Substitutions in a minibinder against a TNase-like domain-containing protein

A histidine on a target loop, nestled among binder side chains, marked the binding site on this TNase-like domain-containing protein from Rhodospirillales. The site also took in a helix bearing leucine and alanines, along with several charged residues.

Target sequence: MKKGLVATACLLFLVFACSPDGDDGGLTGRACVMDGDTLMIGGTRRHTKCIEGQIVDLWGITAFGLDQLCPHPSGRMIRCGLYAAAQLQAKVKTHEIRCEEKASKFGGVLVAQCFVGDDDIGQYMVANGFAKANAAVTERYTGHEAQARAQRRGMWETGSR

Starting binder, 92 residues: MNAELVQSATFEMKGKERRLEVYVDRENKIAIIRIKEGDKIVKELRIPFENLSDPEAVEKGSLAVAPPEDDEDDDFSVILFKTKDSSTMLII

Co-folded model of the target and the binder:
Amino acid sequence: MKKGLVATACLLFLVFACSPDGDDGGLTGRACVMDGDTLMIGGTRRHTKCIEGQIVDLWGITAFGLDQLCPHPSGRMIRCGLYAAAQLQAKVKTHEIRCEEKASKFGGVLVAQCFVGDDDIGQYMVANGFAKANAAVTERYTGHEAQARAQRRGMWETGSR
Amino acid sequence: MNAELVQSATFEMKGKERRLEVYVDRENKIAIIRIKEGDKIVKELRIPFENLSDPEAVEKGSLAVAPPEDDEDDDFSVILFKTKDSSTMLII
């Protein structure tokens, strides 16, 4: 069983080039929440504005717009977009967020998969019913949406009085 | 100086009733945002009008508030101020 010897030797030659400590390879920082699927990474909230960061749309999901209303079985409209923003804020808090770029949009907006530790933020939003999966972008979250619907989570709750 | 109460809303957070109150100090051009439990002010934010995206929405627009789900330690609320033409968000 000599597998460790060869791997160790290779790592010694390439240790300086193989794995920088992540400062160069990804987008990290605290998040300033803009709505239920948009964050400014590295940004600071100055009252009603996020400033001095990189705007990121969460990859593979679509949350309700900040001012969007959703129908409720009571016949009332509920502020589903505002609740989505509140849940994203609760997830990100003051944590360091790590984002992996998937695409870019015009206007300097990145589309990224973002994490708190090992927790996928897009998965959190969809699994709890605060966003829809965007199957046109990826199938990663479609199962989470199906479960959120079946369990009547978040916006899928129809028994709320 | 005296601030004028211009908007308010009630909401529930972790089983407790809270009241969001928005005051305007017109002489100093400051918005004062308060969260109360009963008579107790539990949070307050003072914002000069020049630091607001839309002072008219804060003074005269629609007001809505959403706390996070109650399974968290979190003690914040997301506030939406809206006119026909704008929406702005504040976290307190």

The histidine, target H47, met binder I47, N51 and L90, while binder A66, V78 and L80 lay against target L82 on the helix. All structures and binding effects described here were computed rather than measured. Each candidate was compared with the baseline, the best design up to that point, and its substitutions were carried forward only if it became the new baseline.

1. Changing S to G at position 53, E to K at position 69 and L to Y at position 80 gave a large predicted loss. Binder S53 had hydrogen-bonded to target T48, E69 had touched target Q87 and F130, and L80 had rested on target L66, D67 and L82. The candidate could not be placed reliably, so its contacts were unknown.

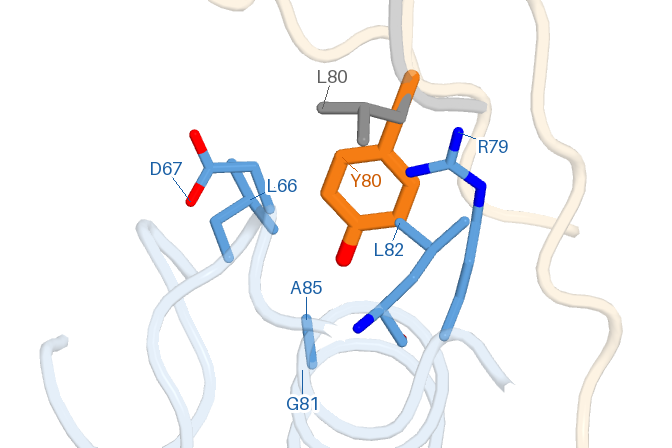
L to Y at position 80, overlaid on the baseline pose, with the old side chain gray, the new one orange and target residues including L66, D67 and L82 blue. Here and below, any dashes link polar atoms that lie close in one sampled model; the text follows the consensus of the predictions, so the two can differ.

2. S to Y at position 53, E to R at position 69 and L to H at position 90 made a much poorer predicted binder. Binder L90 had covered target H47 and T48, so a more polar histidine may have fitted less well. With no dependable model of the complex, blame could not be divided among the substitutions.

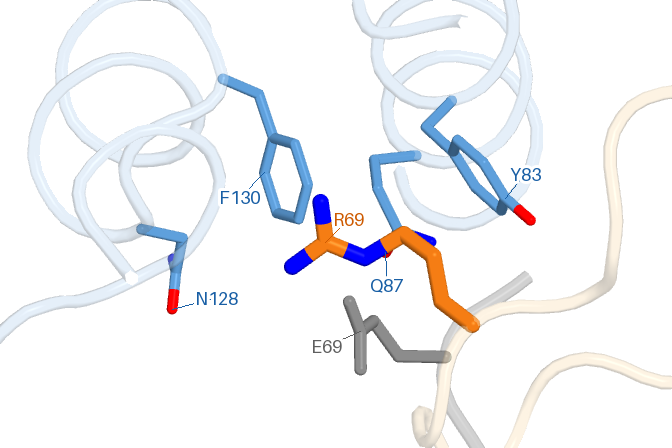
E to R at position 69, overlaid on the baseline pose near target Y83, Q87 and F130.

3. A to M at position 66, with E to N at position 69, was expected to hurt greatly. The small binder A66 had sat against target L82 and Y83, where a longer side chain may have lacked room. No clear binding arrangement emerged to check this, and position 69 could also have contributed.

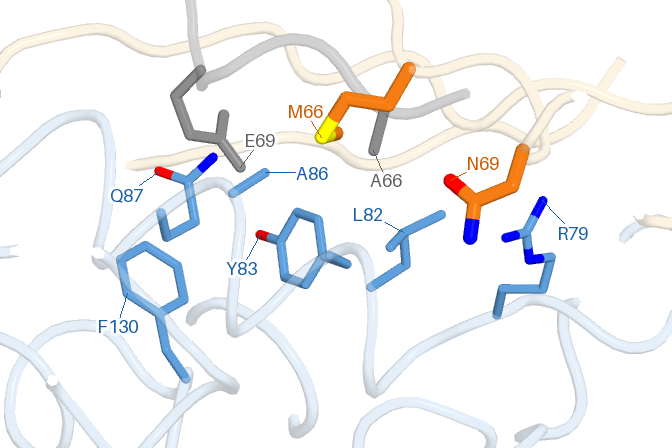
A to M at position 66 and E to N at position 69, with target L82, Y83 and Q87.

4. On its own, L to Y at position 80 produced a large predicted loss. The leucine had fitted against target L66, D67 and L82, whereas the tyrosine left the binder's placement uncertain. The larger ring was apparently hard to accommodate in the otherwise unchanged starting sequence.

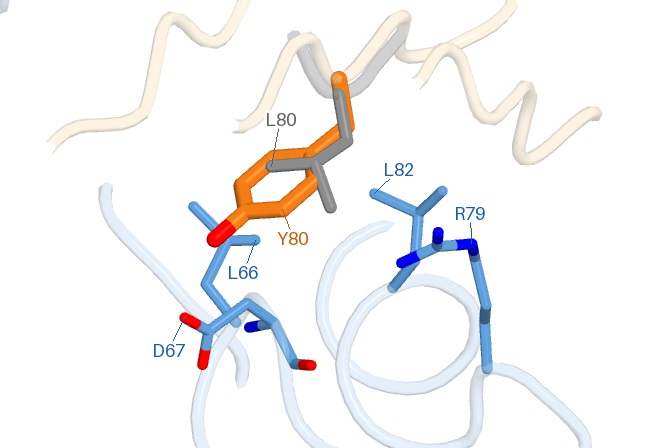
L to Y at position 80, superimposed on the baseline pose beside target L66, D67, R79 and L82.

5. Substituting I to H at position 91 yielded a far poorer predicted binder. Binder I91 had leaned on target R45 and Q89, and no trustworthy complex was obtained with histidine. Isoleucine probably suited the carbon stems of those long polar side chains better than a polar ring did.

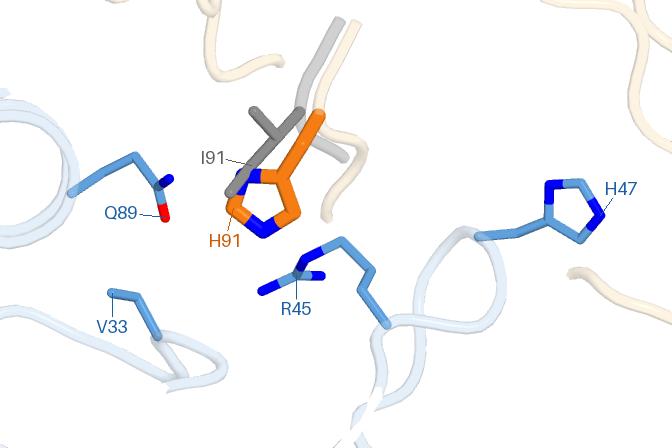
I to H at position 91, overlaid on the baseline pose near target R45 and Q89.

6. A to D at position 64, E to K at position 69 and L to Y at position 80 brought a predicted gain, and all three entered the baseline. Where alanine had only touched target R79, binder D64 formed a salt bridge. Binder Y80 lay against target L66, R79 and L82 and hydrogen-bonded to target D67, while binder K69 made a backbone hydrogen bond to target Q87. Binder T88 reached target T48, although S87 and M89 let go of target D67 and V33, respectively. Comparison with candidates 1 and 4 suggested that D64 helped accommodate the tyrosine, but it was never tested alone.

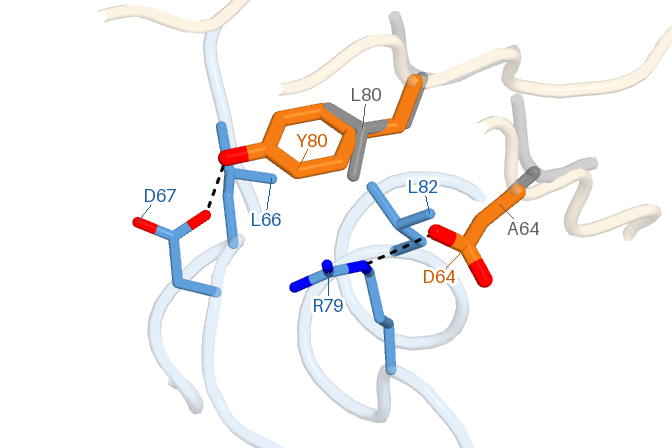
L to Y at position 80 and A to D at position 64, with target L66, D67, R79 and L82.

7. I to K at position 47 was expected to hurt badly. Binder I47 had pressed against target H47, and the lysine variant had no reliable placement. A positive charge was plausibly a poor replacement for nonpolar surface beside that ring, especially with target R46 nearby.

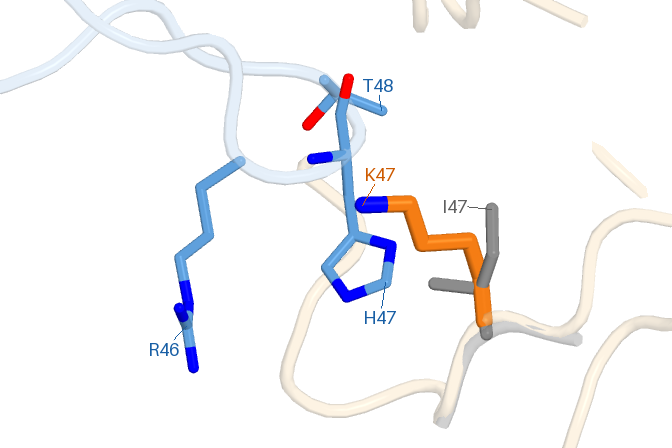
I to K at position 47, superimposed on the baseline pose beside target R46, H47 and T48.

8. Combining K to R at position 69, D to K at position 71 and L to F at position 90 led to a predicted loss. Binder R69 added contacts with target Y83 and F130 and a salt bridge to target E157, and binder N51 gained a hydrogen bond to target H47. However, binder F90 lost the leucine's contact with that histidine, and position 71 still had no steady partner. The lost packing may have outweighed the additions.

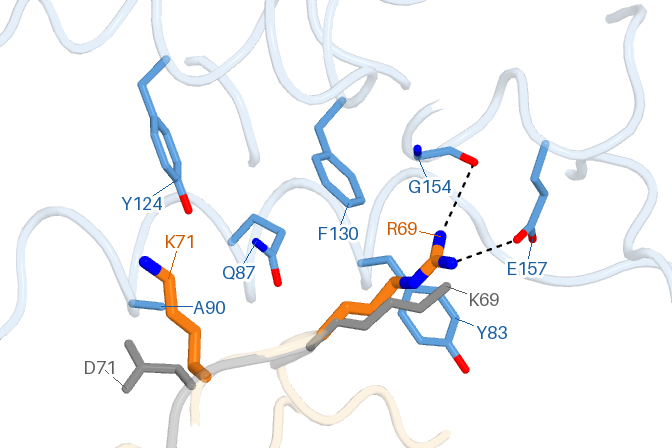
K to R at position 69 and D to K at position 71, with target Y83, Q87, F130 and E157.

9. With D to L at position 71 and T to F at position 88, the candidate was a better predicted binder and became the baseline. Binder L71 just grazed target Q87, A90 and Y124, F88 kept the threonine's contact with target T48, and K69 gained a salt bridge to target E157. Removing a negative charge or adding nonpolar surface may have helped, but neither substitution was isolated.

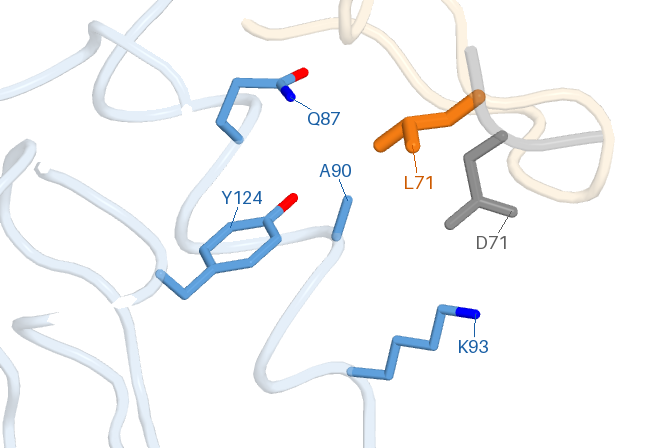
D to L at position 71, near target Q87, A90 and Y124.

10. I to V at position 47, K to R at position 82 and M to V at position 89 caused a large predicted loss. Binder K82 had formed a salt bridge with target D67; the arginine lost it and sat near the positive target R79, suggesting repulsion. Binder V47 still met target H47, while V89 gave up light contacts with target V33, M34, L66 and A85, so reduced packing may also have mattered.

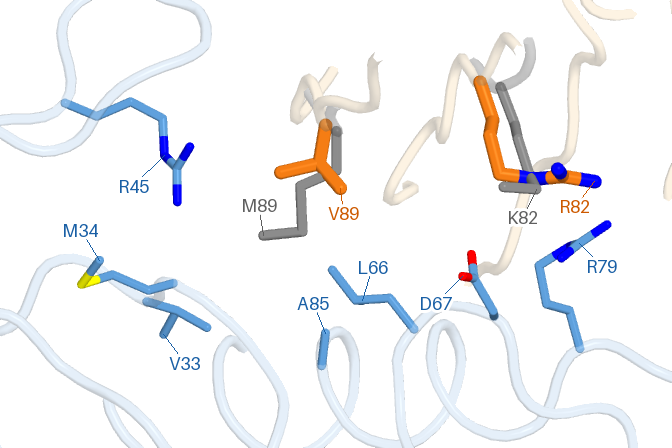
M to V at position 89 and K to R at position 82, with target M34, D67 and R79.

11. Y to Q at position 80 plus K to H at position 82 made a much poorer predicted binder. Both original residues had bonded to target D67, and the candidate could not be positioned with confidence. Glutamine lacks the ring's packing surface and histidine is mostly uncharged, so either could have weakened this patch.

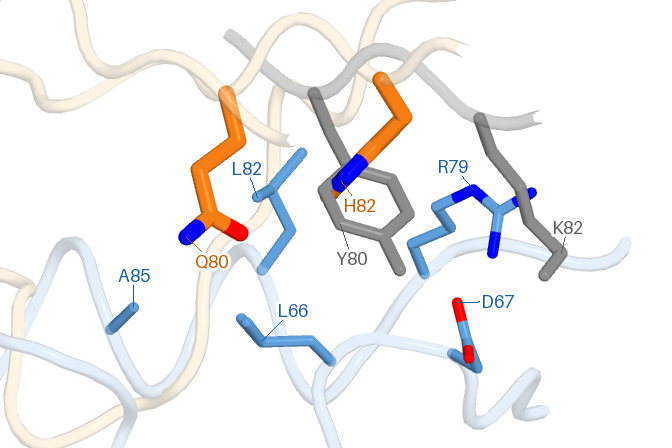
Y to Q at position 80 and K to H at position 82, overlaid on the baseline pose near target L66, D67 and R79.

12. Together, D to P at position 64, L to I at position 71 and L to R at position 90 were expected to hurt severely. No credible complex resulted. Proline could not keep the salt bridge to target R79 and tends to disrupt strands, while arginine put a charge where binder L90 had met target H47 and T48. Either was a plausible cause.

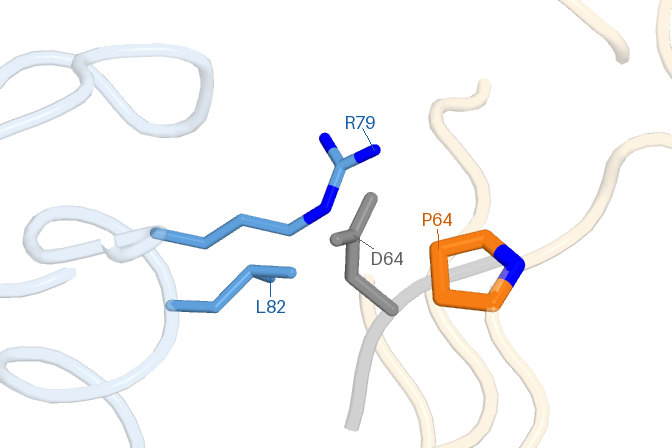
D to P at position 64, beside target R79 and L82.

13. A to I at position 66 and K to H at position 69 resulted in a large predicted loss. Binder I66 still touched target L82 and Y83, but P68 and V78 lost contact with target A86 and L82, respectively, as though the added bulk propped the surfaces apart. Binder H69 only brushed target Q87, losing the lysine's backbone hydrogen bond, salt bridge and packing. A firmer contact between binder L71 and target A90 evidently did not compensate.

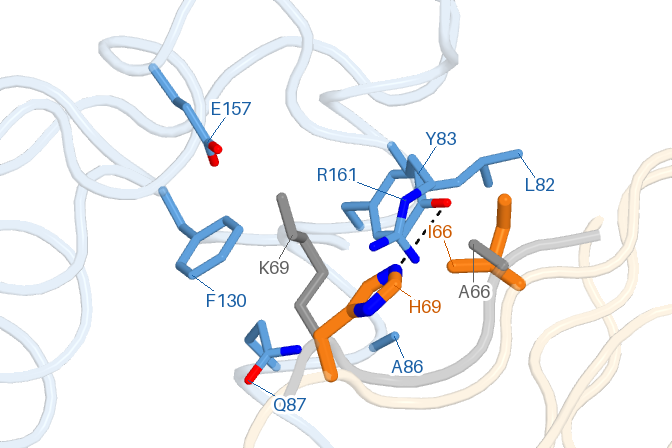
K to H at position 69 and A to I at position 66, with target L82, Y83, Q87 and E157.

14. The single substitution N to D at position 51 gave a predicted gain and joined the baseline. Binder D51 stayed against target H47 and added a backbone hydrogen bond to target T48. Aspartate is close to asparagine in shape, and its charge probably suited a stretch flanked by target R46 and K49.

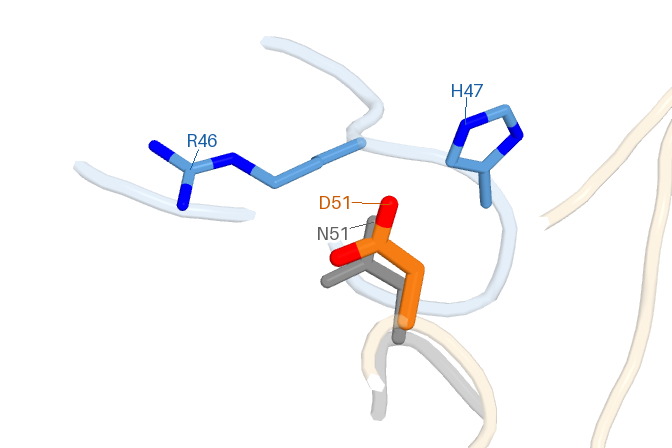
N to D at position 51, beside target R46 and H47.

15. S to G at position 53, K to Q at position 69 and F to Q at position 76 were expected to help, and all were kept. Binder G53 gave up only faint contacts. Binder Q69 lost target Y83 and E157 but retained target F130 and the backbone hydrogen bond to Q87. Binder Q76 traded packing on target A86, Q89 and A90 for a hydrogen bond to Q89. Elsewhere, binder D74 left target A90, D75 formed a salt bridge with target K93, and D64 and P68 gained packing. The benefit may have come from this broader resettling.

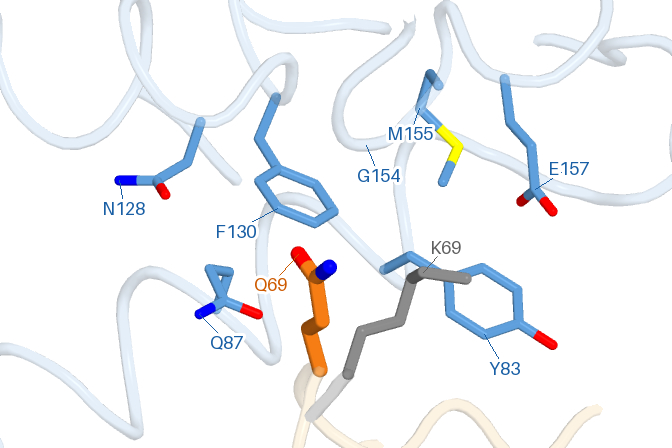
K to Q at position 69, with target Y83, Q87, F130 and E157.

Candidate 15 was the best overall and a far better predicted binder than the start. It carried D51, G53, D64, Q69, L71, Q76, Y80 and F88, and its confidently modelled interface also showed a salt bridge from binder D51 to target R46.

Final sequence: MNAELVQSATFEMKGKERRLEVYVDRENKIAIIRIKEGDKIVKELRIPFEDLGDPEAVEKGSLDVAPPQDLEDDDQSVIYFKTKDSSFMLII

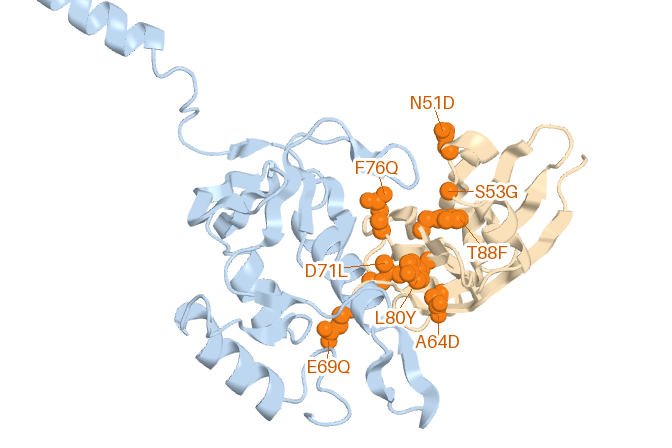
The whole final complex, with the target pale blue, the binder pale orange and side chains that differ from the start as orange spheres.

Against this target, the predictions favored nonpolar packing supported by matched charges. Binder A66, P68 and V78 covered the target helix, I47 and L90 met target H47, and I91 lay against target R45 and Q89. Aspartates at binder positions 51, 64 and 75 paired with target R46, R79 and K93, and binder K82 paired with target D67. Tyrosine at position 80 supplied packing and a hydrogen bond, but was favored only in designs that also had D64. Lysine or glutamine at position 69 preserved the backbone bond to target Q87, and position 76 accepted a polar partner for target Q89.

The clearest things to avoid were lysine at binder position 47, histidine at 91 and tyrosine alone at 80. Bulk at 66, proline at 64 and replacements for binder K82 or L90 also accompanied predicted losses, though only in combinations that left their individual effects uncertain.